# Designing a nanobody against a DUF3791 protein

The target is a DUF3791 domain-containing protein from Prevotellaceae.

Target sequence: MSKQVMDRIEYLVLLVAEFAAHNRVSEAKAYRYLNQYGALALCDKHYNVMHTLSVEENIQTLREYCQRRGGNL

Starting nanobody, numbered sequentially along the chain: EVQLAESGGGLVEPGGSLRLSCAASGRPISDYDVGWGRQAPGKQRELVATITTSGDTFYVDSVKGRFTISRDNAKNTVYLQMNSLKPEDTAVYYCNAAPAKSPDPDGASWGQGTQVTVSS

This is the structural model for those sequences.
Amino acid sequence: MSKQVMDRIEYLVLLVAEFAAHNRVSEAKAYRYLNQYGALALCDKHYNVMHTLSVEENIQTLREYCQRRGGNL
Amino acid sequence: EVQLAESGGGLVEPGGSLRLSCAASGRPISDYDVGWGRQAPGKQRELVATITTSGDTFYVDSVKGRFTISRDNAKNTVYLQMNSLKPEDTAVYYCNAAPAKSPDPDGASWGQGTQVTVSS
């Protein structure tokens, strides 16, 4: 597995864990929620910029993104 | 290595418009995904918009429909057109260029920032 792929996976795992902590839900629920509203696909598409930002910036972005699309977290 | 210079900030009345420029030098901006972020006094920086090398865009919902990010690779510049400005848009705006094909993403660059002030 290449370093680039491993770094991308680690970033997504970090974001799911931090989103879960910020919203006080399990990581499994955070993953399903973020995936349901397309937030994981968003992070993958714009990874190059997003991974250079702080966790707090990214969590705010993901929360708002999902809420606009019908999410309740 | 890519160097970035933001410009186009200023004082504007609510409802007004500004166009920010992120001029790149040293490397072709066509090799980079680019984002605009902003930081208001006493607040954390927040993402505003991104554009990929293929032209895919993303906007945070607070600016969607009012702001447009675009790239002009021939001028080595990325723009943020800001319309219908609100006092809440007051912030220092920064551009960020992240290598799209680099095996090492640590090569991201930031500009110095340009102040946007929307006063009622």
């Amino acid at each position: 597995m290449s370093k680039q792929v491993m770094d991308r996976i680690e970033y997504l795992v970090l974001l799911v864990a931090e989103f879960a902590a910020h919203n006080r839900v399990s990581e499994a629920k955070a993953y399903r929620y973020l995936n349901q509203y397309g937030a994981l696909a968003l992070c993958d598409k714009h990874y190059n910029v997003m991974h250079t930002l702080s966790v707090e910036e990214n969590i705010q972005t993901l929360r708002e993104y999902c809420q606009r699309r019908g999410g309740n977290l | 290595e890519v160097q970035l210079a933001e410009s186009g900030g200023g004082l504007v009345e609510p409802g007004g418009s500004l166009r920010l420029s992120c001029a790149a030098s040293g490397r072709p901006i066509s090799d980079y995904d680019v984002g605009w972020g902003r930081q208001a006094p006493g607040k954390q920086r927040e993402l505003v918009a991104t554009i990929t090398t293929s032209g895919d865009t993303f906007y945070v919902d607070s600016v969607k429909g009012r702001f447009t990010i675009s790239r002009d690779n021939a001028k080595n510049t990325v723009y943020l057109q800001m319309n219908s400005l609100k006092p809440e848009d007051t912030a220092v705006y920064y551009c960020n260029a992240a290598p799209a094909k680099s095996p090492d993403p640590d090569g991201a660059s930031w500009g110095q920032g340009t102040q946007v002030t929307v006063s009622s």

Every structure and effect described here is computed, by modelling the complex and scoring its interface, rather than measured.

## CDR1 and target N48

The first mutant is D33V. In the starting nanobody, D33 lies against target N48 and hydrogen-bonds to it. Predicted binding is far weaker with valine, and the starting design remains the parent sequence, the best so far on which each mutant is built. The mutant cannot be placed on the target with confidence, so its contacts are unknown. A likely cause is that valine's side chain cannot form the hydrogen bond.

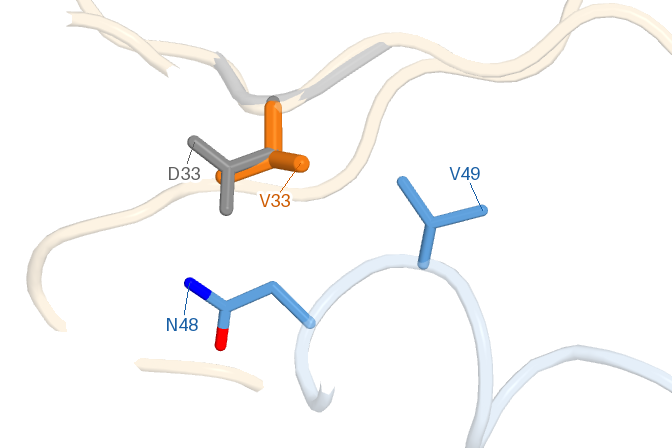
D33V, laid onto the earlier design's pose, with the old side chain in gray, the new one in orange, and target N48 and V49 in blue. These views use one predicted model apiece and draw its polar contacts as dashes; only those that persist from model to model count as bonds in the text.

## CDR3 along target N48 to T52

A100S adds a hydroxyl to a CDR3 alanine that only grazes target N48. The substitution is predicted to be neutral and is not kept. S100 hydrogen-bonds to N48 through its backbone, while binder A98 loses its packing against target V49, so the gain and loss may cancel.

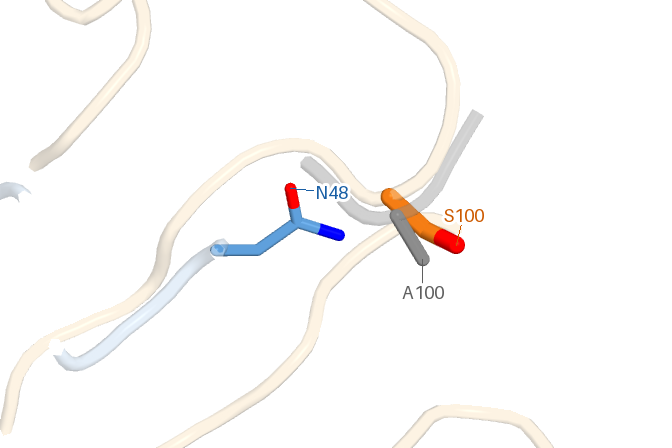
A100S beside target N48.

Next door, K101R exchanges one positive side chain for another at a position with no consistent target contact. Predicted affinity is essentially unchanged, and lysine stays. Arginine finds no lasting partner either, which probably explains the indifference.

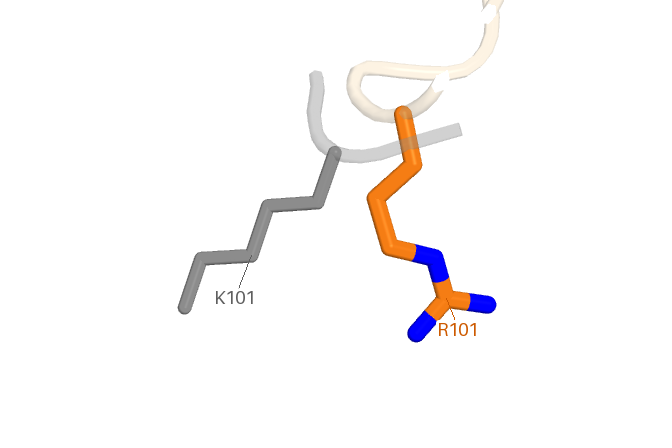
K101R, with no target residue near enough to be drawn.

A98W puts the largest side chain in place of an alanine that rests against target N48 and V49. This mutant is inferior by the score and is set aside. The tryptophan contacts target N48, H51 and T52 but no longer V49, and the salt bridge from framework R45 to target E57 disappears. The ring may be bulky enough to shift how the nanobody sits.

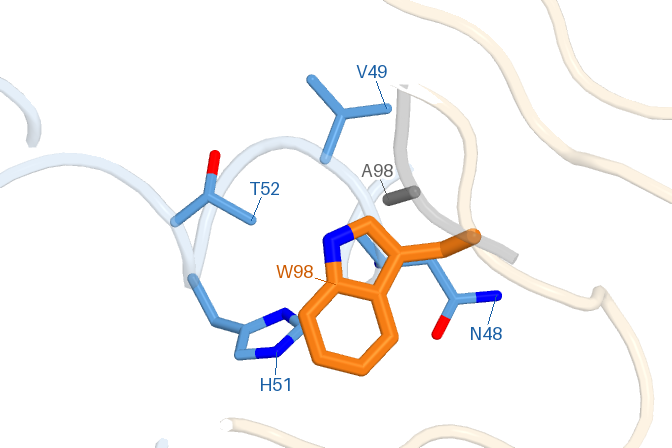
A98W among target N48, V49, H51 and T52.

P99T replaces a CDR3 proline that just brushes target N48. Predicted affinity is higher, and T99 enters the parent sequence. The threonine itself only skims target N48 and H51, but contacts appear further along the loop: the backbone of binder S102 hydrogen-bonds to target H51, and binder P105 settles against target T52 and L53. Proline restricts the backbone, so replacing it with a small polar residue may let the loop fit better.

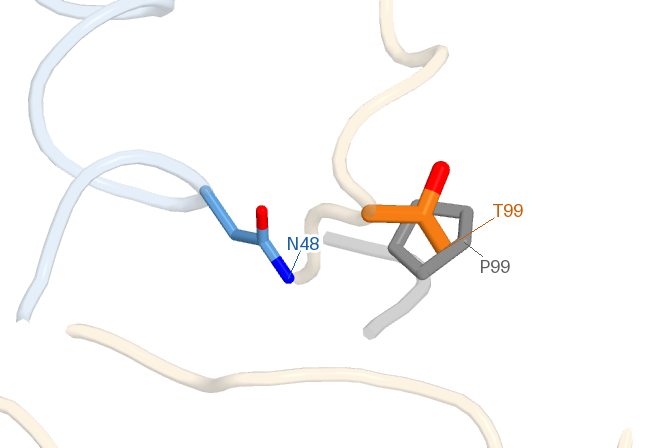
P99T next to target N48.

D104R reverses the charge of a CDR3 residue that has only glancing contact with target H51 and T52. The change is predicted to be beneficial and is carried forward with T99. R104 now lies against H51. Its longer side chain probably reaches surface that aspartate cannot, and its positive charge may suit a region near the target's acidic D7 and E10.

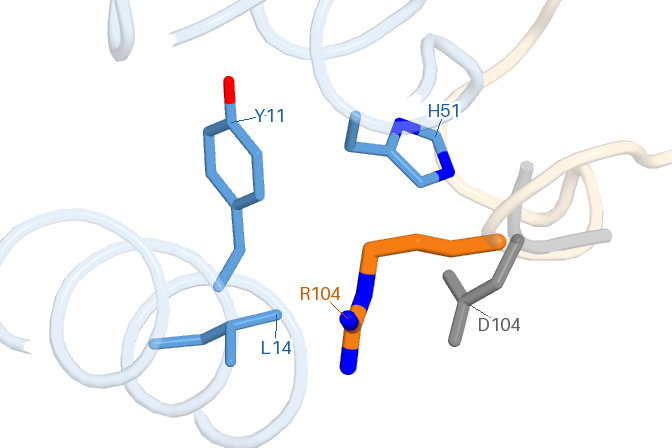
D104R with target Y11, L14 and H51.

T99I revisits the binder threonine that lightly touches target N48 and H51, keeping a branched side chain but making it larger and nonpolar. Predicted binding is much weaker, so T99 is retained. Isoleucine still grazes N48, and binder A98, P105 and A108 gain packing, but the backbone hydrogen bond from S102 to target H51 is lost. That bond appears with threonine and with neither proline nor isoleucine, suggesting that position 99 acts through the shape of the loop.

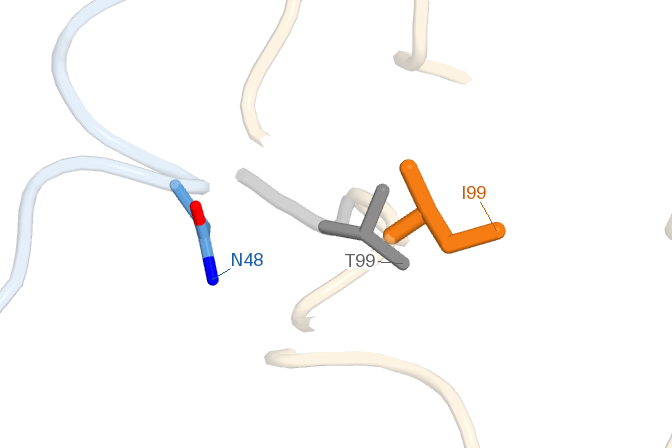
T99I next to target N48.

With R104L, the binder arginine resting on target H51 becomes a shorter, uncharged leucine. This is expected to hurt, and the parent sequence keeps arginine. Leucine hardly reaches H51. Since aspartate also falls short, the position seems to favor length, positive charge or both.

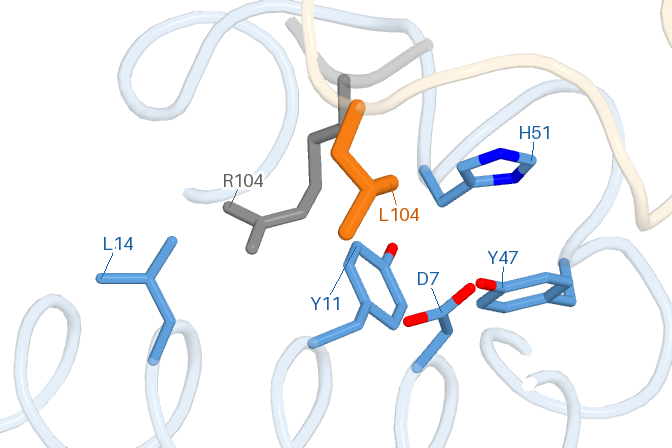
R104L with target D7, Y11, L14, Y47 and H51.

A98P alters the CDR3 alanine that, in the current parent sequence, sits against target V49. The mutant is far inferior by the score and is dropped. Proline contacts target N48, V49 and T52, but binder N96 loses its hydrogen bond to T52. Both proline and tryptophan touch more of the target here at the cost of a polar interaction elsewhere, so alanine's merit may be that it leaves its surroundings undisturbed.

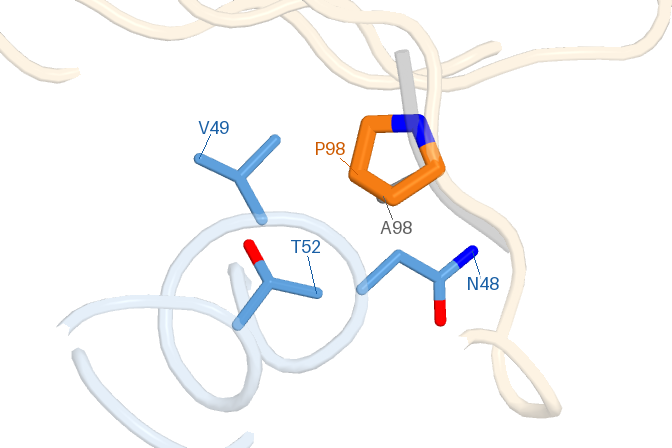
A98P against target N48, V49 and T52.

## CDR2 around target H46

F58Y adds a hydroxyl to a CDR2 phenylalanine nestled among target L42, H46, T61 and Y65. Predicted affinity is lower, and phenylalanine stays. Tyrosine touches the same residues, so the contacts do not explain the loss. One possibility is that the hydroxyl is partly buried without a hydrogen-bonding partner.

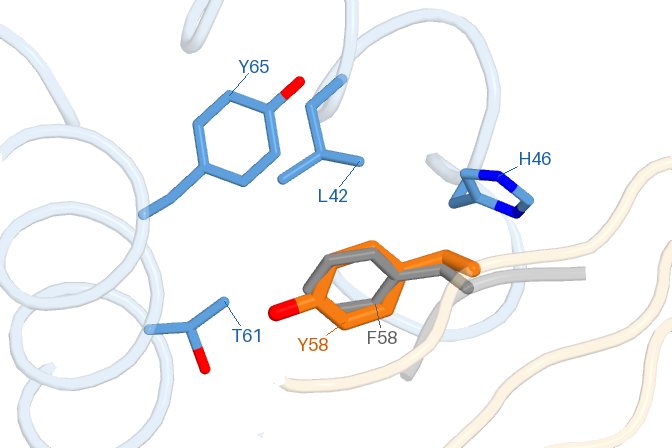
F58Y among target L42, H46, T61 and Y65.

Binder T50 hydrogen-bonds to target H46 and leans on target V49, and T50E makes it longer and negatively charged. The substitution is predicted to be strongly deleterious and is not adopted. Glutamate keeps both interactions and adds packing against H46. Elsewhere, binder R104 gains contact with target Y11, while binder F58 loses target T61. The cost may come from stripping water off a charged group in a space better sized for threonine.

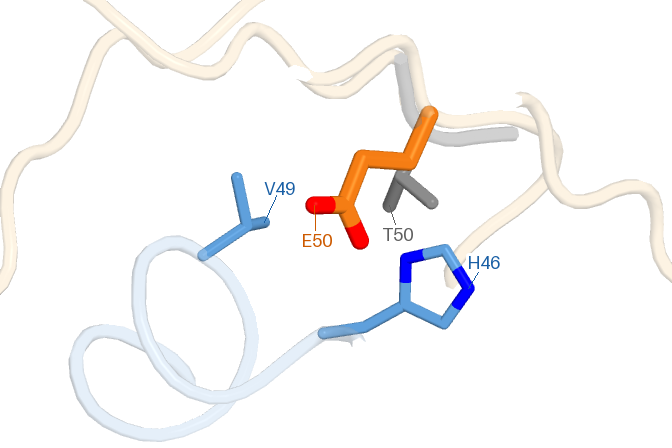
T50E beside target H46 and V49.

## The backbones of CDR3 and CDR1

S102E changes the CDR3 serine whose backbone hydrogen-bonds to target H51. Predicted affinity is far lower, so serine remains. Glutamate has no consistent contact with the target, and new packing of binder A98 against target N48 does not make up for it. A side chain can influence where its own backbone lies, and this one may pull the loop away from H51. The same bond is lost in T99I, with a similar result.

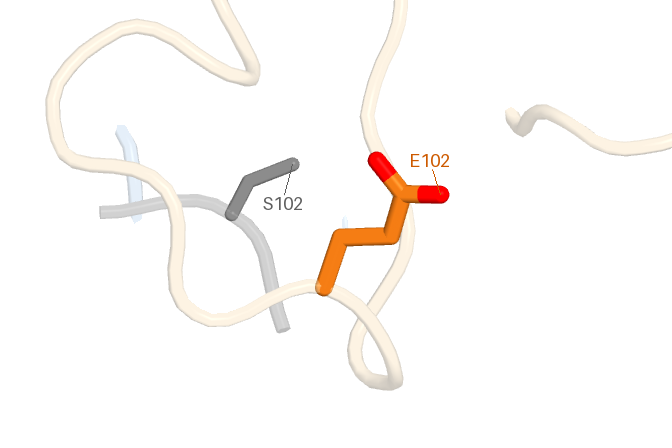
S102E, with the old binder laid onto the new pose and no target residue close enough to draw.

In CDR1, V34P puts proline in place of a valine at the very edge of contact with target V49. The score is about level, and the parent sequence is unchanged. Proline is just as marginal a contact. Binder T50 and N96 lose their hydrogen bonds to target H46 and T52, while T50 and binder A108 gain packing against those same residues, perhaps an even trade.

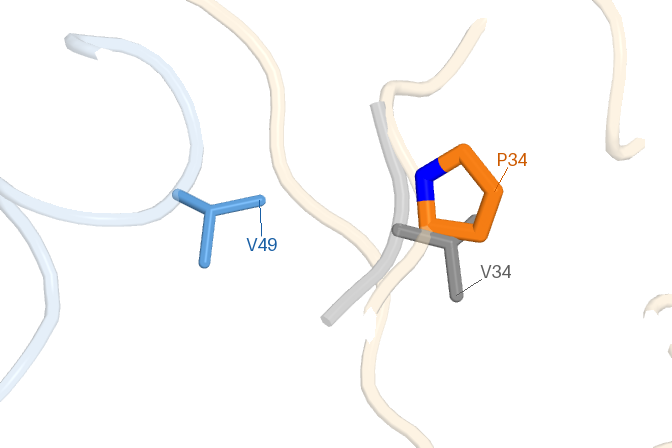
V34P near target V49.

## CDR2 against the target helices

F58I swaps the binder's aromatic ring, seated among target L42, H46, T61 and Y65, for a smaller branched hydrocarbon. This is expected to hurt badly, and F58 is kept. Isoleucine contacts only target K45 and H46. The framework contacts also rearrange: binder K43 gains a salt bridge to target E64, for example, while binder L47 moves from target L53 to H46. Taken with the tyrosine result, this suggests that the site prefers a flat, wholly nonpolar ring.

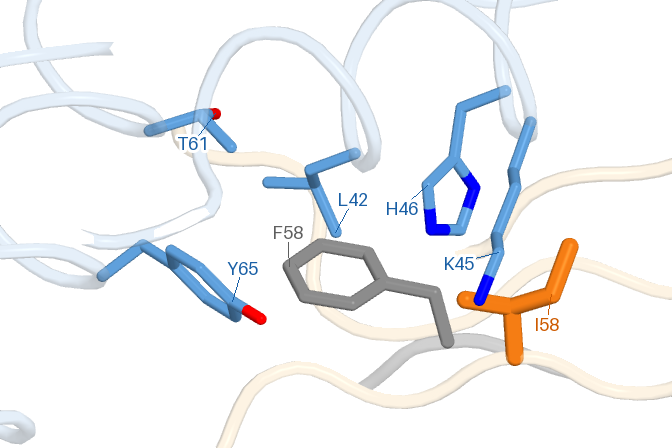
F58I with target L42, K45, H46, T61 and Y65.

T57A trims the neighboring CDR2 threonine, which only brushes target H46. It is predicted to be neutral and is not carried forward. Alanine makes the same faint contact, and binder A108 gains packing against target T52. The threonine side chain apparently contributes little to the interface.

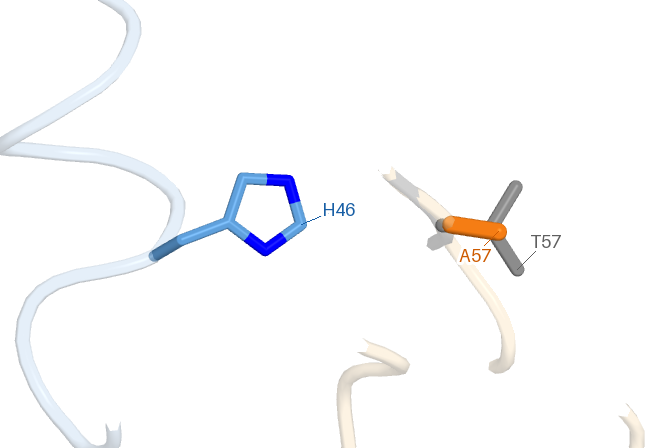
T57A near target H46.

## CDR3 near target H51 to S54

P105W introduces tryptophan at a CDR3 proline that, in the current parent sequence, only skims target H51, T52, L53 and S54. Predicted binding is stronger, and the substitution joins the parent sequence. W105 presses against target Y11 and V55, and its backbone hydrogen-bonds to that of target H51. Binder R104 also gains contact with target E10. The large ring probably covers hydrophobic surface beyond proline's reach, and removing proline frees a backbone NH for hydrogen bonding.

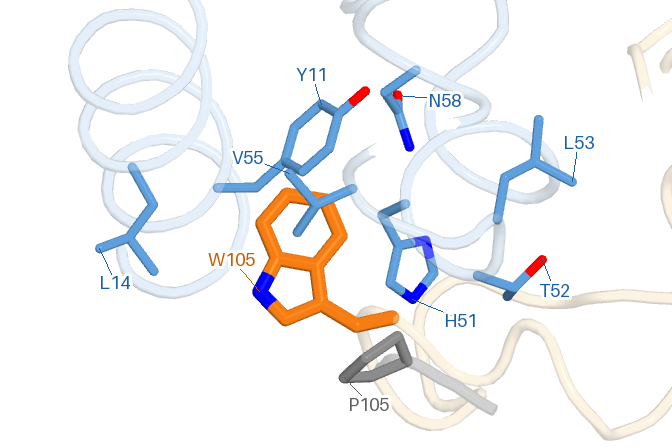
P105W among target Y11, L14, H51, T52, L53, V55 and N58.

## The whole interface

The best design is P99T+D104R+P105W, with all three substitutions in CDR3. It is far superior to the starting nanobody by the score, and its interface is predicted with confidence.

Final sequence: EVQLAESGGGLVEPGGSLRLSCAASGRPISDYDVGWGRQAPGKQRELVATITTSGDTFYVDSVKGRFTISRDNAKNTVYLQMNSLKPEDTAVYYCNAATAKSPRWDGASWGQGTQVTVSS

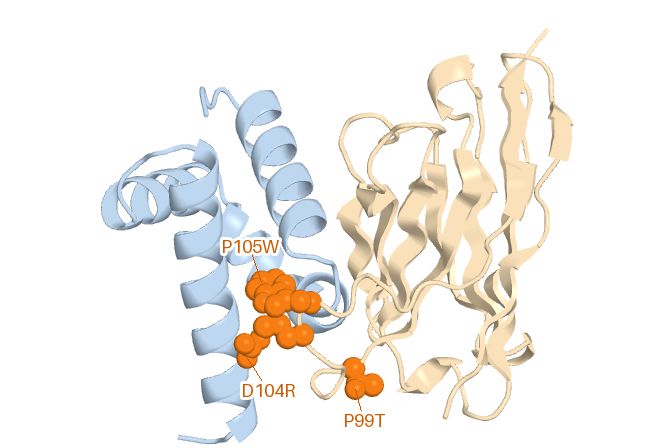
The final complex, with the target in pale blue, the binder in pale orange and the side chains that differ from the start as orange spheres.

The predictions favor a CDR3 whose backbone hydrogen-bonds along the target: binder A100 to N48, S102 and W105 to H51, and D106 and G107 to T52. Small residues appear to support this shape, with alanine at 98, threonine at 99 and serine at 102. Large ones pay off further along the loop. Position 104 favors a long, positive arginine, which in the final model lies against target L14 and H51 and forms a salt bridge with E10. Position 105 favors a broad aromatic ring against target Y11 and V55.

Outside CDR3, the models favor aspartate at binder 33 to hydrogen-bond with target N48, a compact threonine at 50 for target H46, and phenylalanine at 58 for the patch formed by target L42, H46, T61 and Y65. The framework adds salt bridges to target E57 and R69 and packing around L53, though no mutant tests these directly. The substitutions tried at binder 34, 57, 100 and 101 make little difference.

The changes to avoid in the binder are valine at 33, glutamate at 50 or 102, tyrosine or isoleucine at 58, bulk or proline at 98, isoleucine at 99 and leucine at 104. Several of these add contacts and still lower predicted affinity. Against this target, the predictions favor extra packing when it leaves the existing hydrogen bonds, salt bridges and the seat of F58 largely intact.